# Editing a nanobody against a DUF4382 protein

The target was a DUF4382 domain-containing protein from a Gemmatimonadota bacterium, and the sequence used may be a single domain of it.

Target sequence: MTVGLAALVAAACPYDRLLTSNGGLAISGGGGGSGPDALFFLVQPNDATAGNIITPAIQVEVLDSLRRPDTAYVNAITMSFAVNNVGARLSGTLSVVPVNGIASFGDLVVDKSASGFILRADGPGALTKTSTPFTIFAP

The site considered here comprised strand residues A82, V83, A114 to G116, I118, R120 and D122, together with loop residues N85, V86, S113 and L127 to P133. It offered a mixture of small hydrophobic, hydroxyl-bearing and charged side chains.

The binder was a nanobody of 117 residues. Both chains are numbered sequentially, without an antibody numbering scheme.

Starting nanobody: QVQLQESGGGLVQPGGSLRLSCAASGSISGIDLMGWYRQAPGKQRELVAAILSDGTTYYADSVKGRFTISRDNAKNTVYLQMNSLKPEDTAVYYCTAHNDADPEFYWGQGTQVTVSS

The two are predicted to dock like this:
Amino acid sequence: MTVGLAALVAAACPYDRLLTSNGGLAISGGGGGSGPDALFFLVQPNDATAGNIITPAIQVEVLDSLRRPDTAYVNAITMSFAVNNVGARLSGTLSVVPVNGIASFGDLVVDKSASGFILRADGPGALTKTSTPFTIFAP
Amino acid sequence: QVQLQESGGGLVQPGGSLRLSCAASGSISGIDLMGWYRQAPGKQRELVAAILSDGTTYYADSVKGRFTISRDNAKNTVYLQMNSLKPEDTAVYYCTAHNDADPEFYWGQGTQVTVSS
């Protein structure tokens, strides 16, 4: 078992870009895999009242192609409606750069009541993801 | 393009049951969310139930315990079992489907459910 061959690369070198001295195992670690990132709703949109902030904050995690947190993702995650049967407006901070792979949307507001709203998260280099349905009640 | 075809609607007495079906065809690769919305005359379209490809389900409070959503991923078909039907369940029921990689939500033409004594 030579798992230590890759692990013997000195910590002072970039973990994923330098040669390995024993067998050419120069695995580029972190964030990459072999495909696009994915998005995942860690905290789904909760039901709320029209005109009020949706609480708790909606959280979207960025995952690499191996389904691990992509803490190196630097682009903003954008929130929009996937389903909006009543022409409501989504307001607040709609574009959030993740911190440690998590984009937190803490001030989103929907201005019209309806059931069955669905949000959509997008980011460059990541597959899109829809939320579960939620209801906005009349004030 | 996704085409959705609903079936199974009809007239039923209060307390009765119906089973709705919706088959998806066309560009069906990658459909994750499928579900049912309904619209009664003069009212907004509202959520009834939704189901993801992994089996996760969601229900409106008004139908919990009476309606069951299910799907057959191999046939790209979603079902709604409606038990203990009430007059307030009278509506046109619309099937919907969504592909995560595509911003479009697709809607069926609707099937009428009427609950009347």

All structures and all changes in affinity described here were computed, and none was measured. Each mutant was made from, and compared with, the best design up to that point, called the parent sequence. The starting nanobody could not be placed on the target with confidence.

## CDR3 and its neighbouring loops

The first mutant, P103L/F105D, was a poorer predicted binder than the parent sequence. Its edits exchanged a rigid proline in CDR3 for leucine and an aromatic ring for a carboxylate. Neither design had a reliable placement, so no contact could explain the difference.

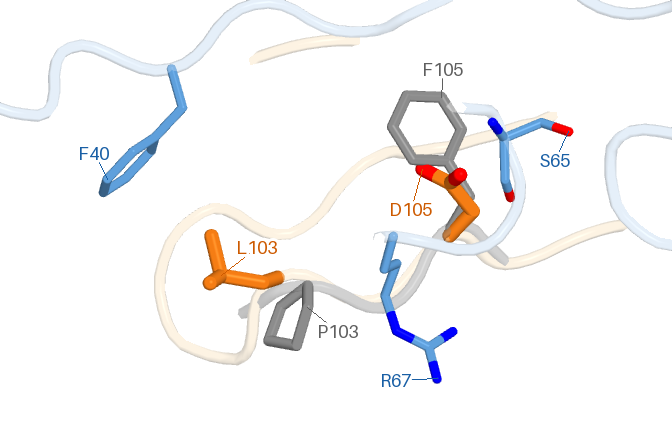
P103L/F105D near target F40, S65 and R67, with the old binder overlaid on the new pose, old side chains in gray, new ones in orange and target residues in blue. Each close-up shows one of several predicted models, with close polar atoms joined by dashes; the text counts only contacts that most of the models share.

Predicted affinity decreased with D32G/A50I/D100Y. This mutant lost acidic side chains from CDR1 and CDR3 and gained a branched hydrophobic one in CDR2, but its position on the target remained uncertain.

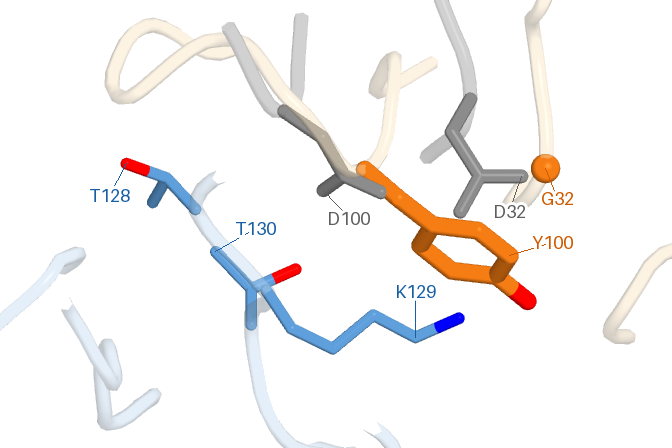
D32G and D100Y with target T128, K129 and T130.

Y58I/D100E/D102G was also a poorer predicted binder. It replaced a CDR2 tyrosine with isoleucine, lengthened one CDR3 acid and removed another. No dependable interface emerged.

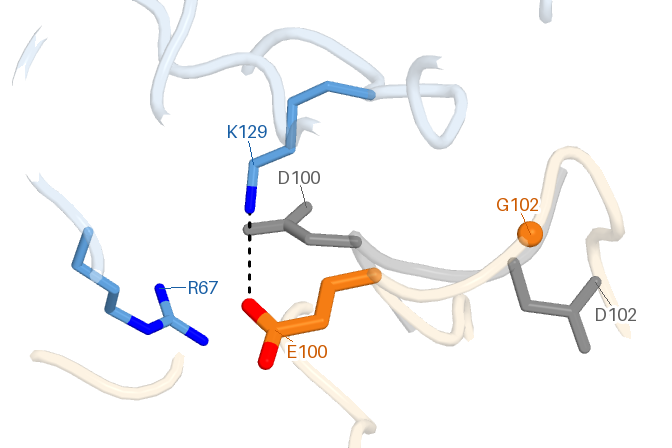
D100E and D102G near target R67 and K129, with the old binder overlaid on the new pose.

## Position 58 and the surrounding loops

With A50D/Y58E/D102I, predicted affinity decreased. The edits added negative charge to CDR2 and made CDR3 more hydrophobic. Acids are costly to bury without partners, but the model was too uncertain to show whether that happened here.

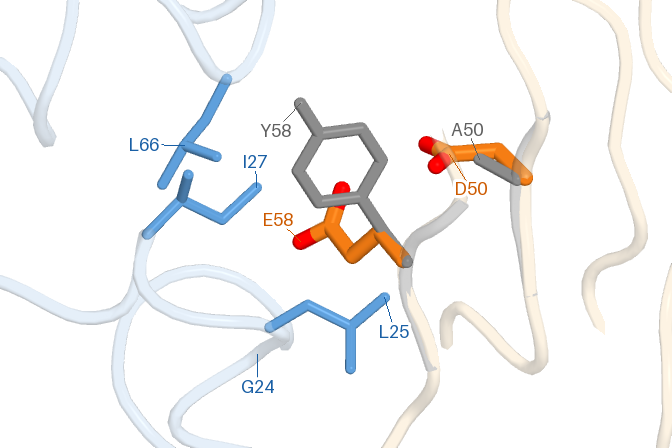
A50D and Y58E near target G24, L25, I27 and L66, with the old binder overlaid.

L33Y/Y58W/D100N gave a poorer predicted binder. Larger aromatic side chains in CDR1 and CDR2, combined with a neutral amide in CDR3, did not settle the nanobody on any one surface.

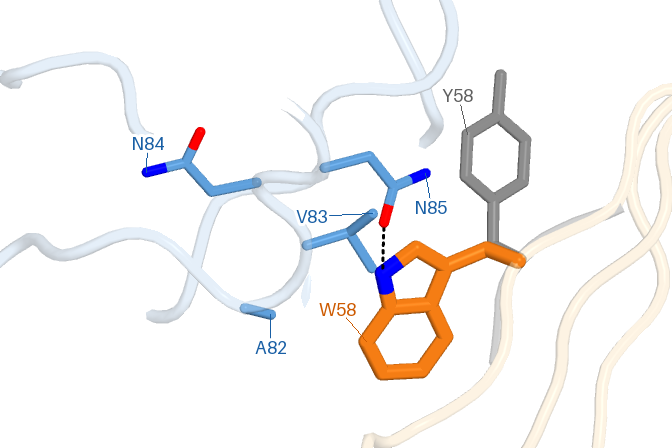
Y58W near target A82 to N85, with the old binder overlaid.

The mutant Y58S/P103Y showed a decrease in predicted affinity. It took an aromatic ring out of CDR2 and put one into CDR3, and its binding orientation stayed unresolved.

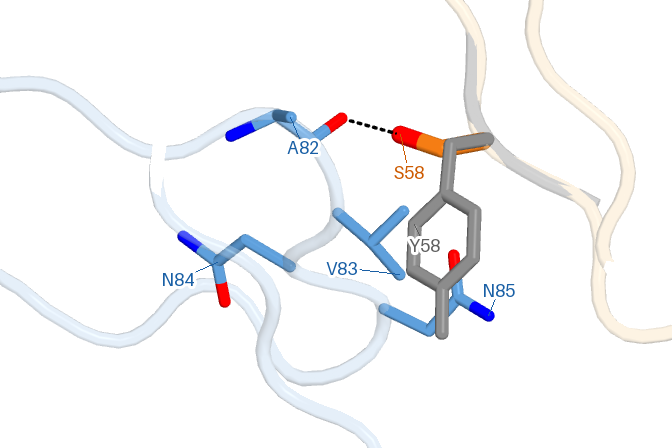
Y58S near target A82 to N85, with the old binder overlaid.

## Positions 100, 103 and 105

D100S/F105V decreased predicted affinity. Both CDR3 side chains became smaller, one polar and the other hydrophobic. There were again no trustworthy contacts to interpret.

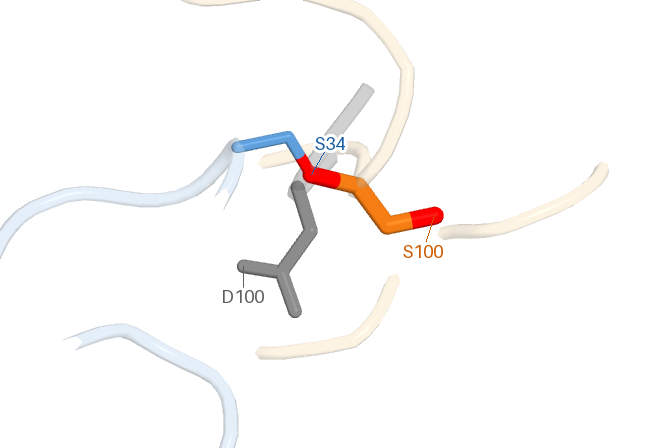
D100S near target S34, with the old binder overlaid.

D32T/D100R made the nanobody a poorer predicted binder. Neutralizing an acid in CDR1 and reversing a charge in CDR3 made the loops more positive, without producing a convincing complex.

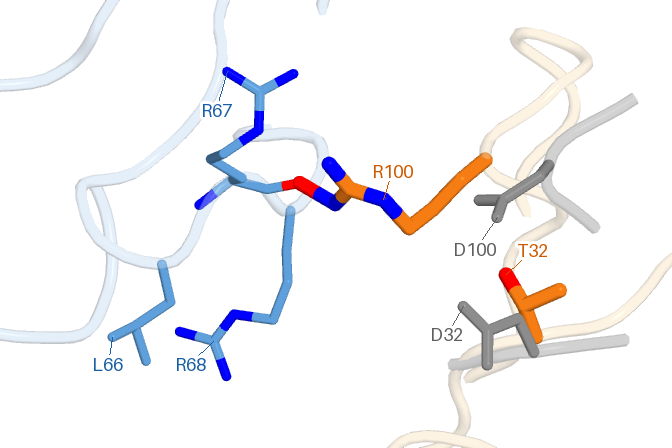
D32T and D100R near target L66, R67 and R68, with the old binder overlaid.

For Y58R/P103A, predicted affinity decreased. CDR2 gained a long basic side chain and CDR3 lost its proline, but the placement remained doubtful. The parent sequence was still the starting nanobody.

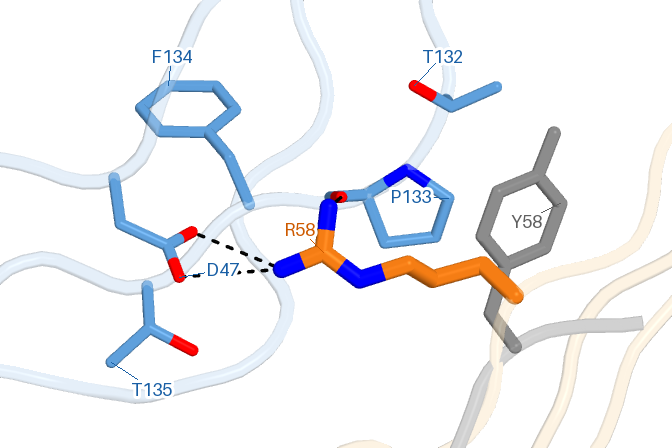
Y58R with target D47 and T132 to T135.

P103S/F105L increased predicted affinity. The nanobody now adopted a credible pose, in which its S103 hydrogen-bonded to target T128 and its L105 rested against target V83. Serine supplies a hydroxyl and a backbone NH, both of which proline lacks, while leucine suits the hydrophobic surface of a valine.

The first mutant had carried leucine and aspartate at these same positions. The contrast suggested a preference for a polar residue at 103 and a hydrophobic one at 105, although neither edit was tested alone. P103S/F105L became the parent sequence.

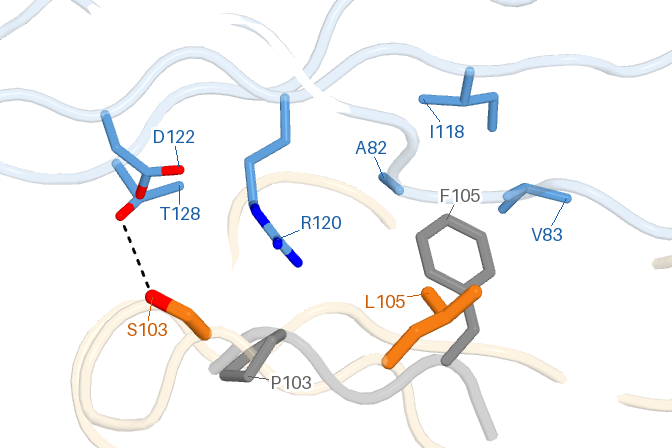
P103S/F105L with target A82, V83, I118, R120, D122 and T128.

## CDR2 and the edge of CDR3

Y58S/S103A was a far poorer predicted binder, and it could no longer be placed reliably. In the parent sequence, the nanobody's Y58 lay against target P133 and its S103 bonded to target T128. Serine offered much less surface to the proline ring, and alanine had no hydroxyl to offer the threonine. Either loss could have contributed.

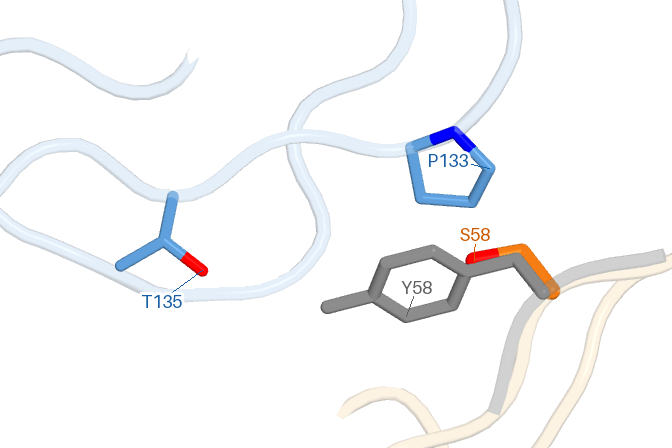
Y58S with target P133 and T135.

Predicted affinity decreased sharply with A50L/S103G, and the pose again became uncertain. The nanobody's small A50 had already reached target P133, so leucine may have crowded that spot. Glycine at 103 removed the serine hydroxyl and probably loosened the loop. The loss of S103 was shared with the previous mutant, which pointed to its importance without proving it.

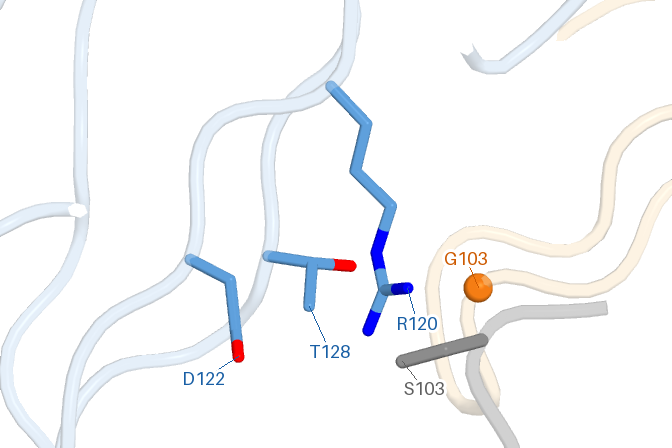
S103G with target R120, D122 and T128.

S53T/D54E produced a large decrease in predicted affinity. Both original CDR2 residues had only grazed target K129, yet these conservative edits left no well-defined complex. Such faint contacts did not explain the size of the effect. A change in the shape of the CDR2 turn was one possibility.

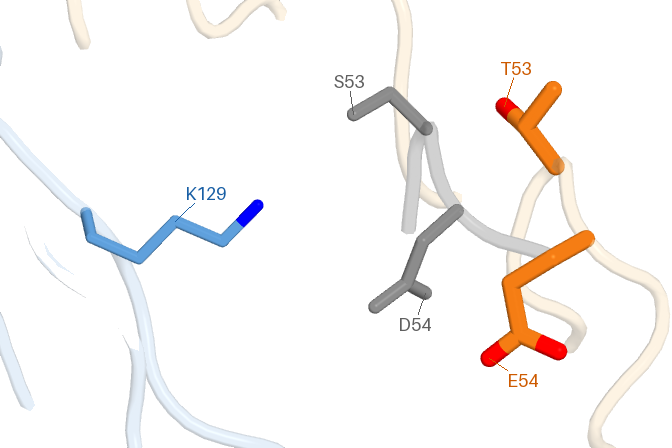
S53T/D54E with target K129.

## The loops facing target L127 to P133

G30N/D100G was a far better predicted binder. In CDR1, G30 had made no consistent contact, whereas N30 reached target L127. In CDR3, D100 had merely brushed target T128, whereas the backbone of G100 hydrogen-bonded to both the backbone and the side chain of that threonine. With no side chain in the way, glycine may have let the loop approach more closely.

Elsewhere, the nanobody's S103 gained a hydrogen bond to target D122, while its D32 lost a salt bridge to target K129. That ion pair was evidently not essential in the model. The contributions of the two edits could not be separated, and both passed into the parent sequence.

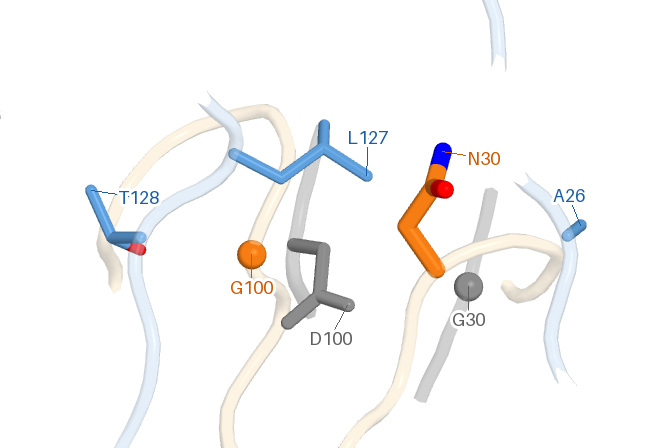
G30N/D100G with target A26, L127 and T128, with the old binder overlaid.

With S53F/Y58S/L105P, predicted affinity decreased greatly, and the nanobody shifted on the target. F53 met target P14 and Y15, whereas S53 had lightly touched target K129. S58 kept contact with target P133 and hydrogen-bonded to the backbone of target G116, but gave up the tyrosine's contact with target T132. P105 lost the leucine's packing against target V83.

The nanobody also lost contacts from D32, L47 and H98 to target K129, G116 and R120, respectively. The new interactions apparently did not repay the disruption across the rest of the interface.

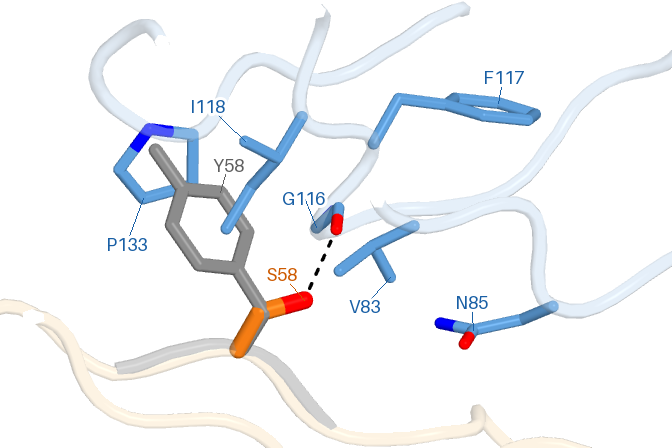
Y58S with target V83, N85, G116 to I118 and P133, with the old binder overlaid.

L52H/Y58N/L105I brought a large increase in predicted affinity. L52 had made only slight contact with target T132. H52 packed against that residue and hydrogen-bonded to the backbone of target T130 and S131, as well as to the T130 side chain. An imidazole ring can both pack and form hydrogen bonds, which plausibly suited this polar stretch better than leucine did.

N58 preserved the tyrosine's contacts with target T132 and P133, showing that they did not require an aromatic ring. I105 kept target V83 and also reached target A82, and the nanobody's unchanged L33 came to lie against target T130. Histidine made the most conspicuous new interactions, but the gain belonged to the three edits together. All were carried into the parent sequence.

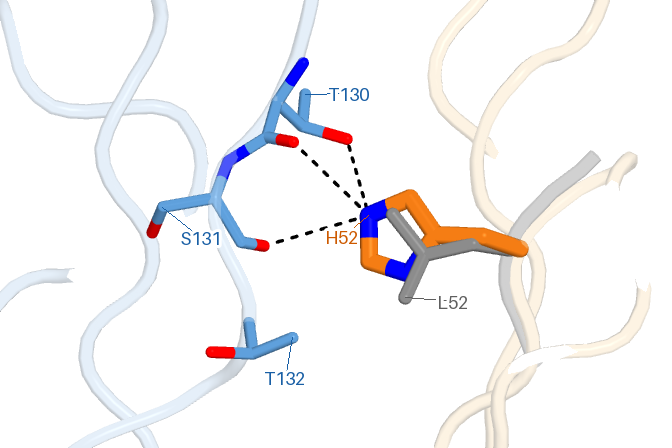
L52H with target T130, S131 and T132, with the old binder overlaid.

N58H/S103L yielded a much poorer predicted binder. H58 still touched target P133 but no longer met target T132. L103 retained the backbone hydrogen bond that S103 had made to target R120, and it packed against target R120 and D122. However, it lost the serine's hydrogen bond to target D122 and its contact with target T128.

Placing a hydrophobic side chain against a carboxylate, where a hydroxyl had been, was a likely cost, although the edit at 58 may also have mattered. A new hydrogen bond from the nanobody's H98 to target T128 did not compensate.

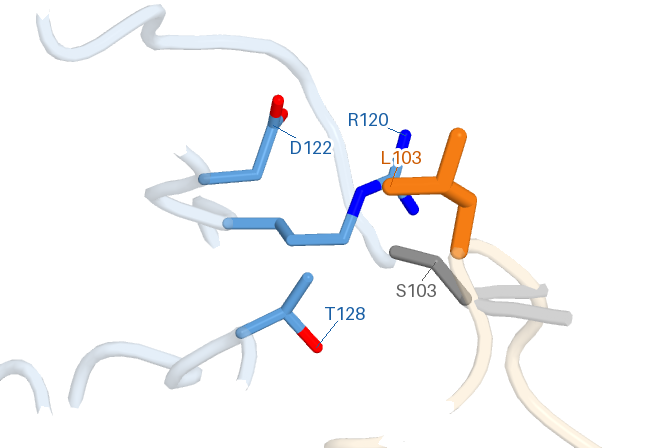
S103L with target R120, D122 and T128.

Predicted affinity decreased steeply for D32T/N58S, and no reliable pose remained. In the parent sequence, the nanobody's D32 had packed against target T130 and hydrogen-bonded to its backbone and side chain. Threonine, uncharged and branched close to the backbone, may have been unable to reproduce that arrangement. Serine at 58 probably offered less to target T132 and P133 than asparagine had. The parent sequence was retained.

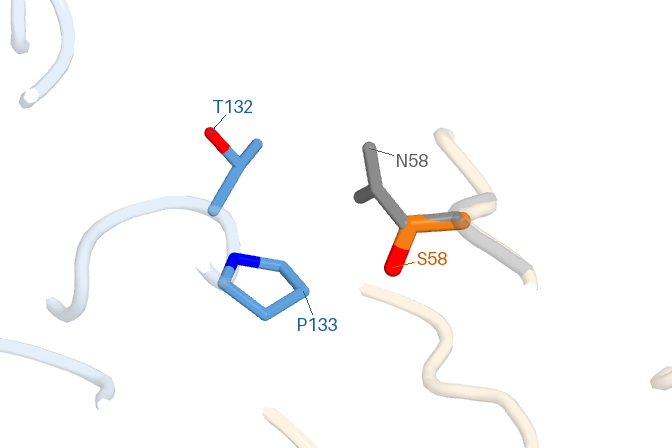
N58S with target T132 and P133, with the mutant overlaid on the earlier design's pose.

## The interface as a whole

The best design was G30N/L52H/Y58N/D100G/P103S/F105I, with position 105 having passed through leucine. It was a far better predicted binder than the starting nanobody, and its interface was modelled with confidence.

Final nanobody: QVQLQESGGGLVQPGGSLRLSCAASGSISNIDLMGWYRQAPGKQRELVAAIHSDGTTNYADSVKGRFTISRDNAKNTVYLQMNSLKPEDTAVYYCTAHNGADSEIYWGQGTQVTVSS

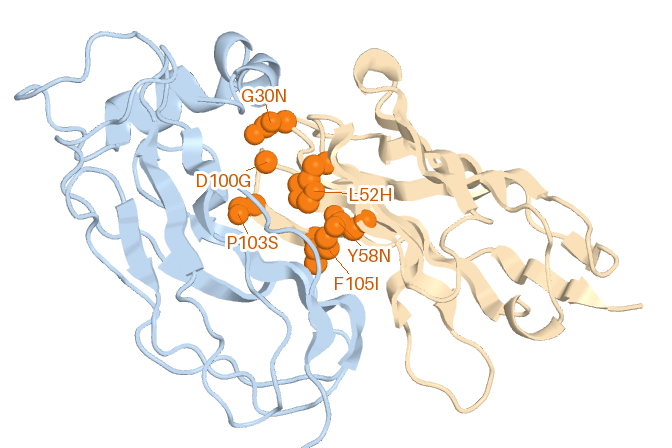
The whole final complex, with the target in pale blue, the binder in pale orange and side chains that differ from the start as orange spheres.

Unedited nanobody residues supplied much of the contact surface. In the framework, Y37, I105's neighbour W107, Q44 and R45 covered target V83, N85 and V86. Y37 also hydrogen-bonded to the backbone of target G116, and L47 lay against target G116 and P133. In the loops, L33 met target I118 and T130, while H98 met target R120, T128 and T130.

Because every mutant combined edits, the preferences at individual positions remained inferences. The predictions favored hydrogen-bonding side chains around target T130 and S131, supplied by the nanobody's D32 and H52, and a small hydroxyl-bearing residue at 103 facing target D122. They favored an aliphatic residue at 105 against target A82 and V83, and glycine at 100 beside target T128. Target T132 and P133 were best served by a residue at 58 that reached both, as asparagine and tyrosine did, with a small alanine at 50 next to the proline.

The predictions disfavored combinations that removed the hydroxyl at 103, put serine at 58, enlarged position 50, placed proline at 105, replaced D32 or altered the turn at 53 and 54. Overall, they favored a binder that paired compact polar groups with the target's threonine-rich loop and D122, and kept hydrophobic packing over its V83 and P133.